# Designing a nanobody against threonylcarbamoyl-AMP synthase

The surface this nanobody covers is a patch of largely hydrophobic strand residues, bordered by loops and the C-terminal tail of the target, a threonylcarbamoyl-AMP synthase from Gammaproteobacteria. Every structure and outcome here is a model's prediction, untested by experiment.

Target: MSSNLLSASDRARIIALYQSNGVFAYPTEAVWGLGCNPFNRTAVERILALKKRPEDKGLIVVAADLSQLEAHLELTPEIIARITTPQSRSTTWLVPCPESMPSWVRGTHTQLAVRFSNHPLVKLLCESVAGPIISTSANPAGLSEALSEAETRAYFGDGVDCYVRGSLGDDPRPSQIIDSQSGAILRS

Starting nanobody: QVQLQESGGGLVQPGGSLRLSCAASGLTFEIYSMSWYRQAPGKERELVATTIQGVSTPQYADSVKGRFTISRDNAKNTVSLQMNSLKPEDTAVYYCNLKALDDIYLKDYWGQGTQVTVSS

Co-folded model of the target and the binder:
Amino acid sequence: MSSNLLSASDRARIIALYQSNGVFAYPTEAVWGLGCNPFNRTAVERILALKKRPEDKGLIVVAADLSQLEAHLELTPEIIARITTPQSRSTTWLVPCPESMPSWVRGTHTQLAVRFSNHPLVKLLCESVAGPIISTSANPAGLSEALSEAETRAYFGDGVDCYVRGSLGDDPRPSQIIDSQSGAILRS
Amino acid sequence: QVQLQESGGGLVQPGGSLRLSCAASGLTFEIYSMSWYRQAPGKERELVATTIQGVSTPQYADSVKGRFTISRDNAKNTVSLQMNSLKPEDTAVYYCNLKALDDIYLKDYWGQGTQVTVSS
Repeated sequence: MSSNLLSASDRARIIALYQSNGVFAYPTEAVWGLGCNPFNRTAVERILALKKRPEDKGLIVVAADLSQLEAHLELTPEIIARITTPQSRSTTWLVPCPESMPSWVRGTHTQLAVRFSNHPLVKLLCESVAGPIISTSANPAGLSEALSEAETRAYFGDGVDCYVRGSLGDDPRPSQIIDSQSGAILRS
Repeated sequence: QVQLQESGGGLVQPGGSLRLSCAASGLTFEIYSMSWYRQAPGKERELVATTIQGVSTPQYADSVKGRFTISRDNAKNTVSLQMNSLKPEDTAVYYCNLKALDDIYLKDYWGQGTQVTVSS
């Protein structure tokens, strides 16, 4: 059943966009998101422009699992144990990262906001591109998050290279936010 | 807008005590931590003590353990630092710091600082 979430041609297109300056929209756990290769400055800047979002605020990076991000994070055994523990709901972790993490991703922060997605399509996208993906709500600043492909297209039109077909997750709540160093819940 | 105001600094003899206080106003977000830092002339700012929301045990720099006590009044958004057995090495400008979630990341807020001078 998961192999039917993304056609072979759509998978190939997403891979090609990720390897270029491409930007794509896709459904996530609660809302539609914009994504690209986080290490491609041009692609990330396209997303920031579409959203009218300042770079210094930082963005979330989504991955299928820790192995896709561990080389980019400053991890301790305690942090690893915490961030790999299953959560009952969608969770964004604030995890220390080195100064080499691009400022167009982390903004002015010394941590990176990361989510390890259990949404089947999001996980498949990360696995397909063999890497993490930018994840930010699909709306310009000051407007409501898009809850459908149609709303996303209404916001961005041809500014987005591909709209991935699919459904939102079952829980409409935004992710909880947890500090990985202390375990403190910053947003529930 | 968030504002932090420190009080309680001053001149004290070695072995004496001071109590610093910091009040936070203008908060629209939940506070992650309230902390005290200090900076002596020619040195980098260093963490002295911190309290983290949801964590029962405060953290202290090794140089102040057993002498300083941090406490927090959540109802008043106030953090205090009781400094006992003060030494000349404790002479510094002491800064209140607050961390709170701003969108998806933590942001630091700083007070103006209060001078503590320990000398005979």

Numbering runs sequentially along each chain, without an antibody scheme. At the start, the binder's CDR3 lays Leu101, Ile104, Tyr105 and Leu106 on the patch, and its Asp103 forms a salt bridge with target Arg53. Every change is to the binder and is compared with the working design, the best so far.

1. Q: Is binding gained or reduced with Tyr32 to Gly and Gln53 to Arg? A: Gained, by a large predicted margin, and this becomes the working design. In CDR1, Gly32 gives up the tyrosine's hydrogen bond to target Ser182 and only grazes the tail. In CDR2, where Gln53 had no steady contact, Arg53 pairs backbones with target Ile185, packs against it and hydrogen-bonds to Ser188. Binder Glu30 and Ile52 also reach the tail. Removing the ring may let these loops settle closer, though the changes share the credit.

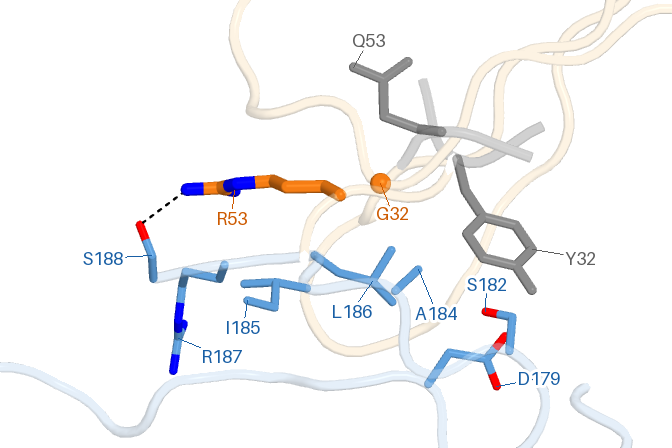
Tyr32 to Gly and Gln53 to Arg near target Ser182, Ile185 and Ser188, with old side chains gray, new ones orange and target residues blue. Only one of the repeated predictions is pictured each time, with dashes for its possible hydrogen bonds; the text counts only contacts that most of the models share.

2. Q: Do Asp103 to Leu and Leu106 to Lys hurt binding? A: Yes, badly, in the prediction. Asp103 paired with target Arg53, and Leu106 rested on target Leu186. The variant has no reliable docked position. Losing a salt bridge and putting charge against a leucine could each be responsible.

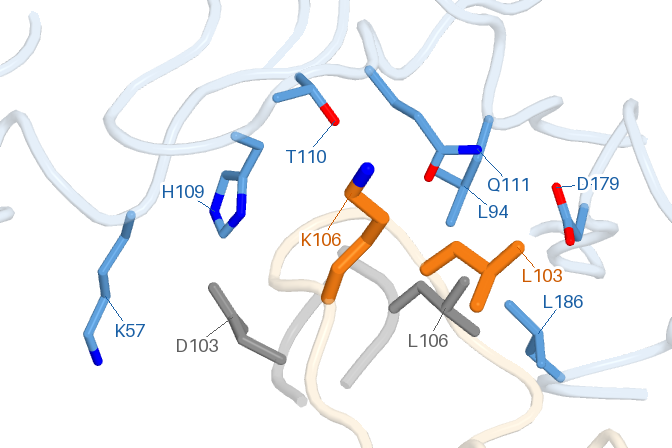
Asp103 to Leu and Leu106 to Lys, overlaid on the earlier pose near target Lys57, Leu94 and Leu186.

3. Q: Is binding preserved with Tyr105 to Leu? A: No, predicted binding falls sharply. The tyrosine lies against target Gly58, Leu94, His109 and Gln111 through Ala113, and hydrogen-bonds to the backbone of Leu59 and Ala113. Leucine keeps only His109, suggesting that this pocket needs the ring's reach and its hydroxyl.

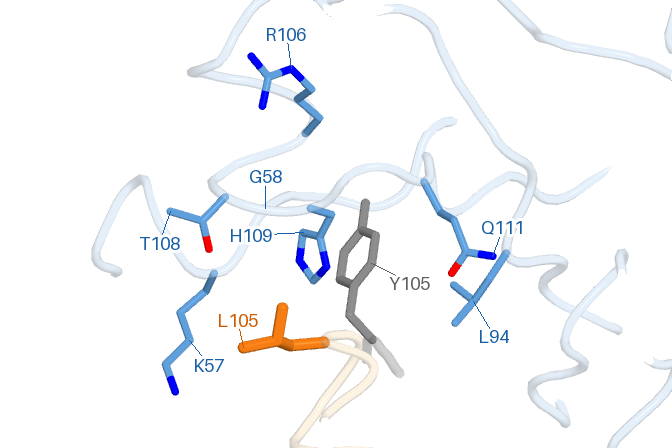
Tyr105 to Leu beside target Gly58, Leu94 and His109.

4. Q: Should I expect Leu101 to Arg and Leu106 to Ile to boost binding? A: No, expect a steep decline. Leu101 packs against target Ile177, Leu186 and Arg187. Arginine gains a hydrogen bond to the Leu186 backbone, but leaves Ile177 and brings positive charge close to Arg187. Ile106 keeps target Leu186 and adds Leu94, so the arginine is the likelier culprit.

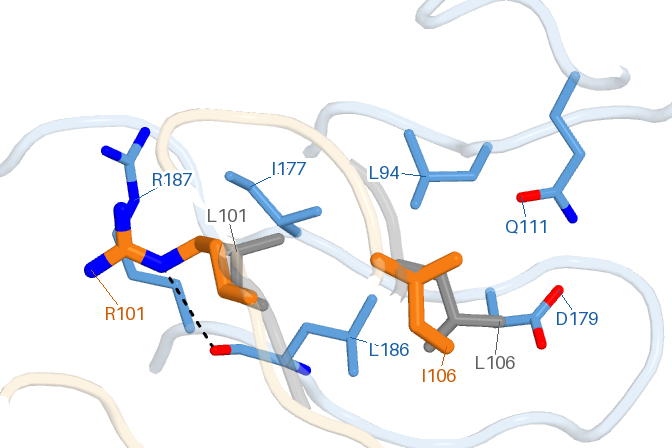
Leu101 to Arg and Leu106 to Ile among target Leu94, Ile177, Leu186 and Arg187.

5. Q: Is binding gained or reduced with Ile52 to His? A: Gained, the model says, and the working design takes His52. Isoleucine touched target Ala184, while histidine covers Ser182 too. Binder Val55 now meets target Gly183, and binder Ile104 regains an earlier contact with Ile177. A flat, polar ring plausibly suits this stretch of small residues.

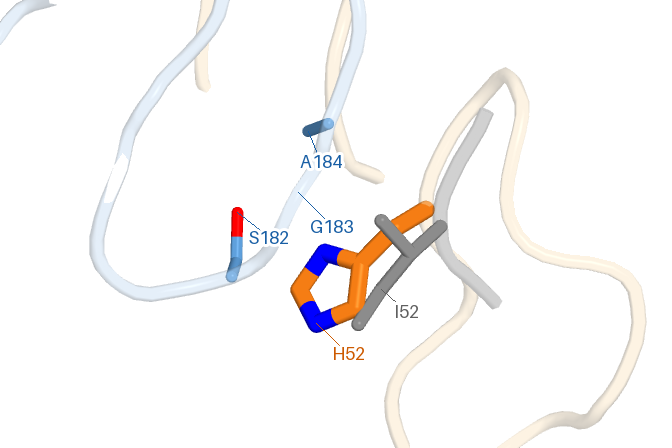
Ile52 to His against target Ser182, Gly183 and Ala184.

6. Q: Does binder Arg53 to Phe hurt binding? A: Yes, the predicted loss is large. Phenylalanine keeps the backbone pairing and packing with target Ile185, but cannot hydrogen-bond to Ser188. The end of the target chain seems to favor arginine's polar tip.

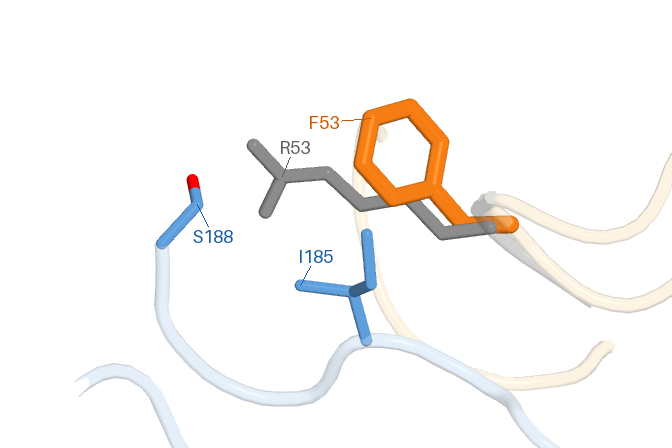
Binder Arg53 to Phe beside target Ile185 and Ser188.

7. Q: Is binding preserved with Ser33 to Thr? A: Yes, it is essentially preserved in the model. Either side chain only brushes target Ser182 and Ala184, so the extra methyl apparently has little to do. The working design keeps serine.

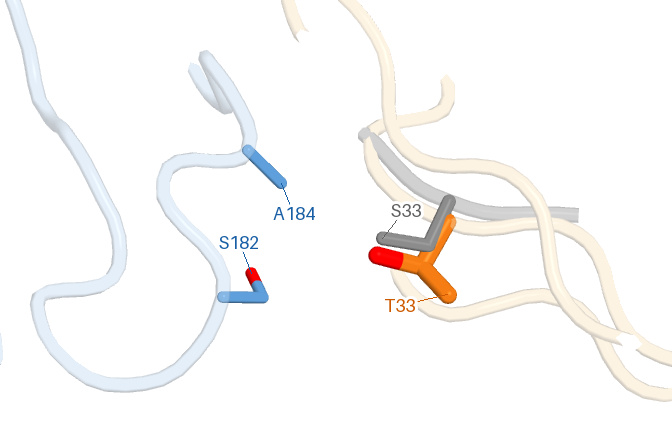
Ser33 to Thr near target Ser182 and Ala184.

8. Q: Should I expect Leu101 to Gln to boost binding? A: No, expect a large drop. Leucine sat against target Ile177, Leu186 and Arg187, whereas with glutamine the model cannot place the binder confidently. An amide is probably too polar for this greasy spot, even without a charge.

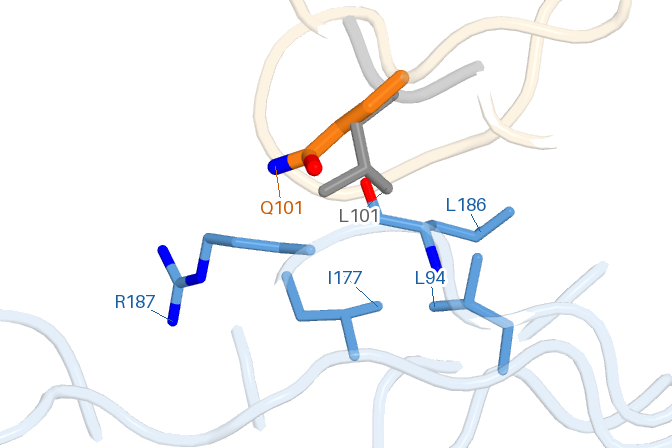
Leu101 to Gln near target Ile177, Leu186 and Arg187.

9. Q: Is binding gained or reduced with binder Arg53 to Ala? A: Reduced, according to the prediction. The backbone pairing with target Ile185 survives, but the side-chain packing and the bond to Ser188 go, again suggesting that arginine's side chain matters. The contacts do not clearly explain why alanine costs less than phenylalanine.

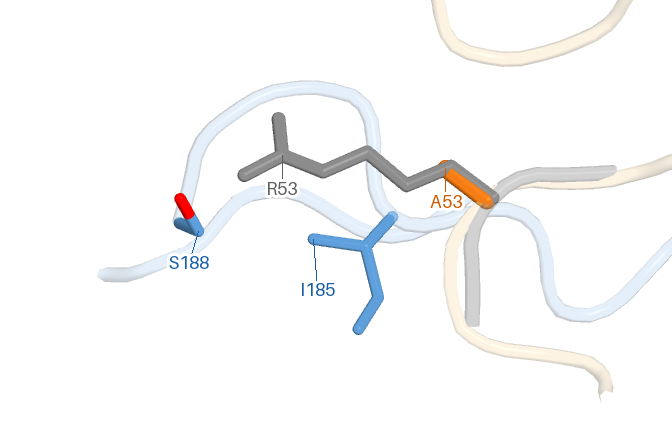
Binder Arg53 to Ala beside target Ile185 and Ser188.

10. Q: Do binder Arg53 to Leu and Ile104 to Gly hurt binding? A: Yes, predicted binding suffers heavily. No dependable pose emerges. Leucine cannot make arginine's bond to target Ser188, and glycine removes the side chain that covered target Leu59, Ile60 and Ile177. Either loss could contribute.

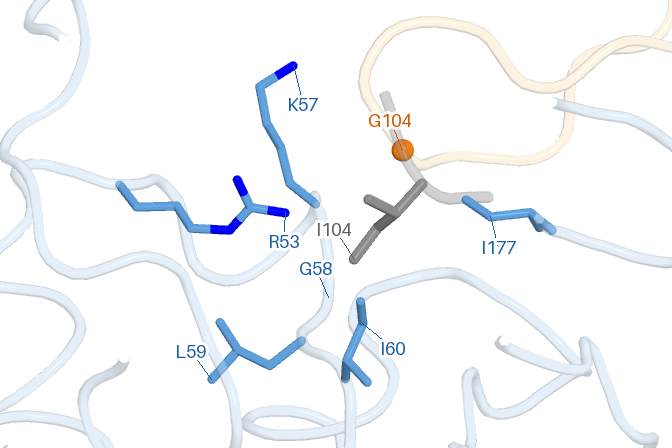
Ile104 to Gly, overlaid on the earlier pose near target Leu59, Ile60 and Ile177.

11. Q: Is binding preserved with Gly32 to Tyr? A: No, it is predicted to be far weaker. Glycine skims target Ala184 through Leu186, and restoring the original tyrosine leaves the docking uncertain. This isolates position 32: with the neighboring loops now against the tail, there is probably no room for a ring.

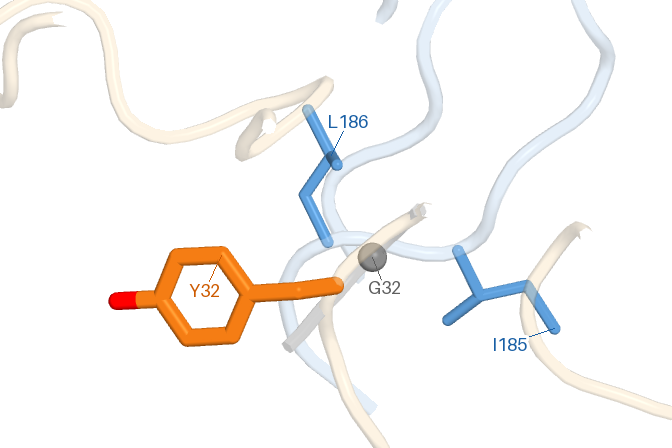
Gly32 to Tyr, overlaid on the earlier pose beside target Ile185 and Leu186.

12. Q: Should I expect Ser56 to Pro, Leu106 to Ile and Asp108 to Glu to boost binding? A: Yes, a boost is predicted, and all three join the working design. Leu106 rested on target Leu186, while Ile106 also reaches Leu94 and Asp179. Positions 56 and 108 make no steady contact before or after. The branched isoleucine's fit is the visible gain, but indirect help from the others, such as proline stiffening CDR2, remains possible.

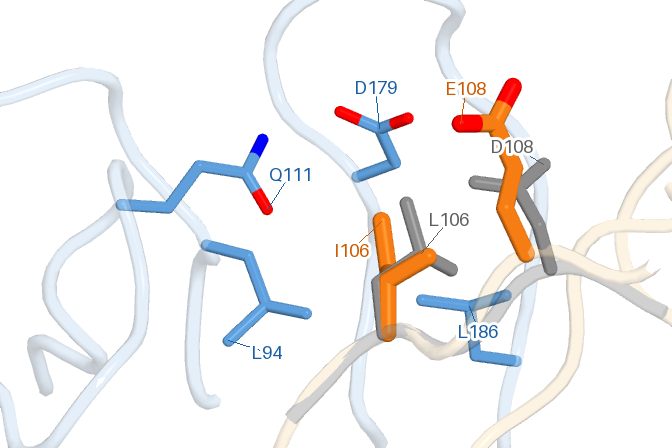
Leu106 to Ile and Asp108 to Glu, with target Leu94, Asp179 and Leu186.

13. Q: Is binding gained or reduced with Glu30 to Asn and Ile106 to Leu? A: Much reduced, in the model. Asparagine loses Glu30's hydrogen bond to the backbone of target Ser188, and binder Arg53 also lets go of Ser188 and of its packing on Ile185. Leu106 keeps target Leu94 and Leu186 but misses Asp179. Glu30 may help position the arginine, though neither change is tested alone.

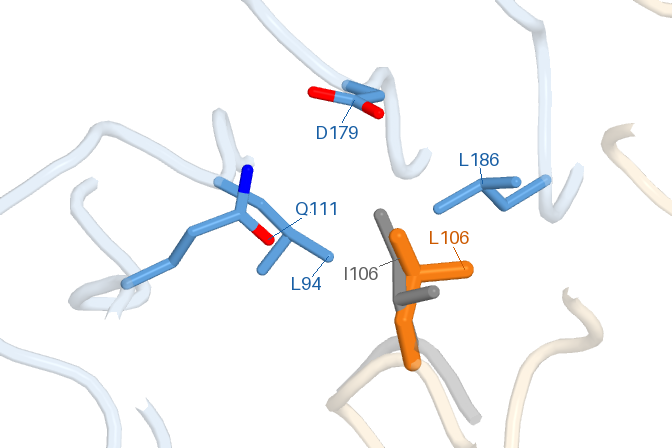
Ile106 to Leu among target Leu94, Asp179 and Leu186.

14. Q: Does Ile104 to Val hurt binding? A: No, predicted binding is essentially unchanged. The shorter valine loses target Leu59 but holds Ile60 and Ile177, which seems to be enough. The working design keeps isoleucine.

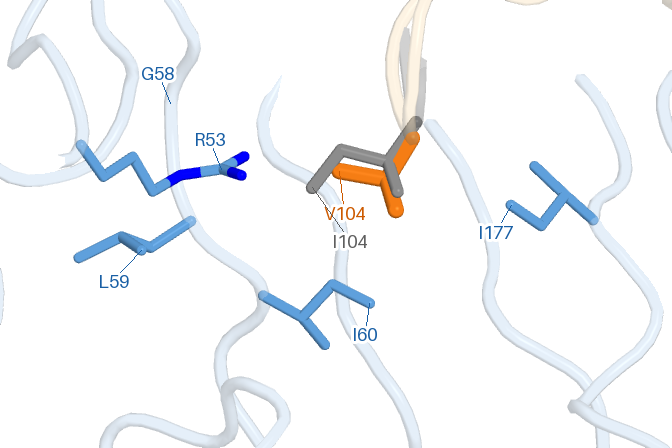
Ile104 to Val against target Leu59, Ile60 and Ile177.

15. Q: Is binding preserved with Ile104 to Thr and Tyr105 to Ile? A: No, the model predicts a severe loss. It finds no convincing placement. Threonine brings a hydroxyl to the hydrophobic spot by target Ile60 and Ile177, while isoleucine lacks the tyrosine's means of bonding to the backbone of target Leu59 and Ala113. Both are plausible causes.

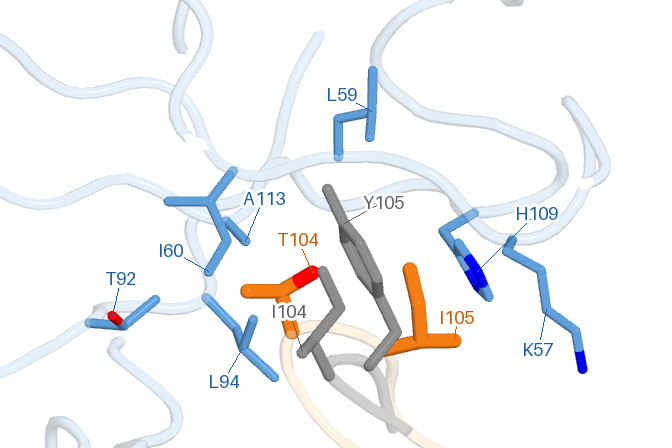
Ile104 to Thr and Tyr105 to Ile, overlaid on the earlier pose near target Leu59, Ile60 and Ala113.

16. Q: Should I expect Gly32 to Glu, Leu101 to Met and Ile104 to Leu to boost binding? A: No, expect a major decline. The pose becomes unreliable. Glutamate adds bulk and charge where glycine skimmed the target's tail, and the other changes reshape the hydrophobic side chains on target Ile177. Crowding at position 32 would fit design 11, but the blame cannot be separated.

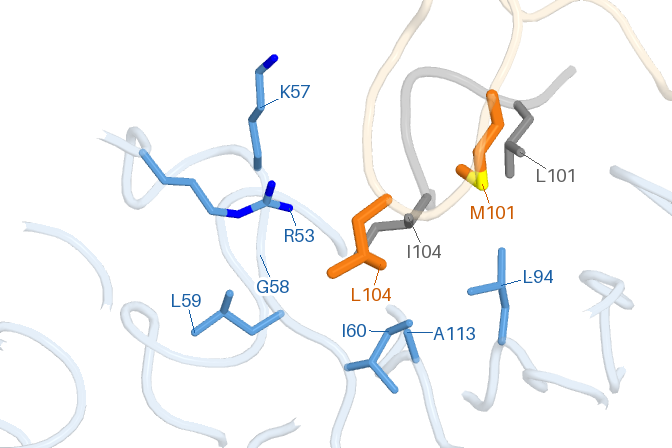
Leu101 to Met and Ile104 to Leu, with target Leu59, Ile60 and Leu94.

17. Q: Is binding gained or reduced with Tyr105 to Gly? A: Reduced, by the model's estimate. The ring's packing and hydrogen bonds vanish, leaving faint contact with target Leu94 and His109. Binder Ile104 leaves target Ile177 for Gly58 and Ala113. That may partly compensate and explain why the drop is milder than with leucine, although the working design has changed since then.

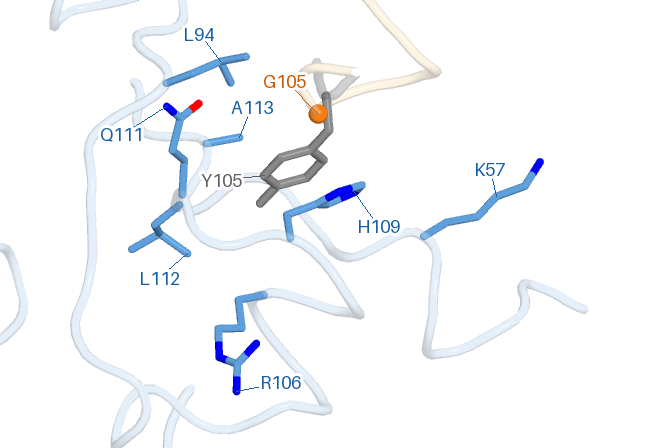
Tyr105 to Gly near target Leu94, His109 and Ala113.

18. Q: Do binder Arg53 to Asp and Leu101 to Thr hurt binding? A: Yes, greatly, as modelled. The binder finds no settled position. Aspartate puts negative charge where arginine met target Ser188, and threonine is small and polar for the spot by target Ile177 and Leu186. Earlier single changes suggest that both positions are sensitive.

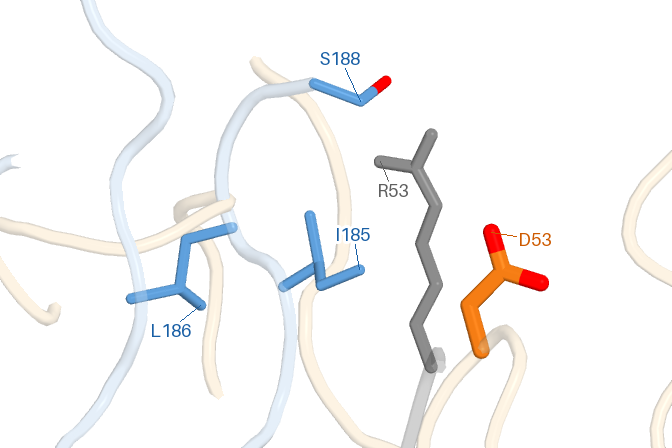
Binder Arg53 to Asp, overlaid on the earlier pose near target Ile185 and Ser188.

The best overall is design 12, which carries Gly32, His52, Arg53, Pro56, Ile106 and Glu108. Its interface is modelled confidently, and it is predicted to bind far better than the starting nanobody.

Final nanobody: QVQLQESGGGLVQPGGSLRLSCAASGLTFEIGSMSWYRQAPGKERELVATTHRGVPTPQYADSVKGRFTISRDNAKNTVSLQMNSLKPEDTAVYYCNLKALDDIYIKEYWGQGTQVTVSS

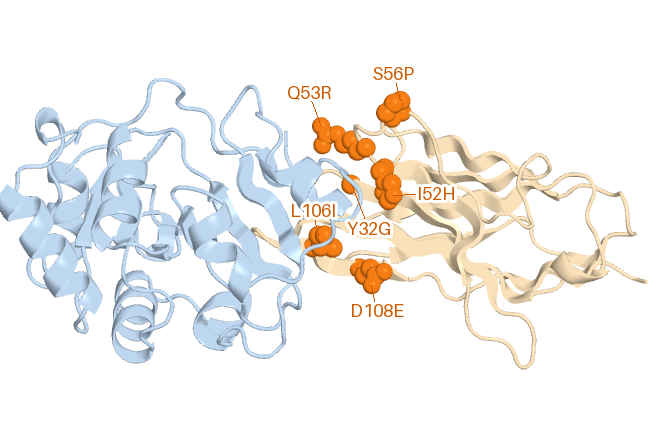
The final complex, with the target pale blue, the binder pale orange and side chains that differ from the start as orange spheres.

On the target's hydrophobic patch, the predictions favor a CDR3 with leucine at 101, isoleucine or valine at 104, and a tyrosine at 105 that both packs and bonds to the target backbone. Isoleucine at 106 and the salt bridge from Asp103 to target Arg53 also look worth keeping, though the evidence comes from combined changes.

Along the target's tail, they favor glycine at binder position 32 for room, histidine at 52 over Ser182 and Ala184, and arginine at 53 to hold Ile185 and Ser188, probably helped by Glu30. They argue against bulk at 32, polar or charged side chains at 101, and giving up the binder's Arg53 or Tyr105.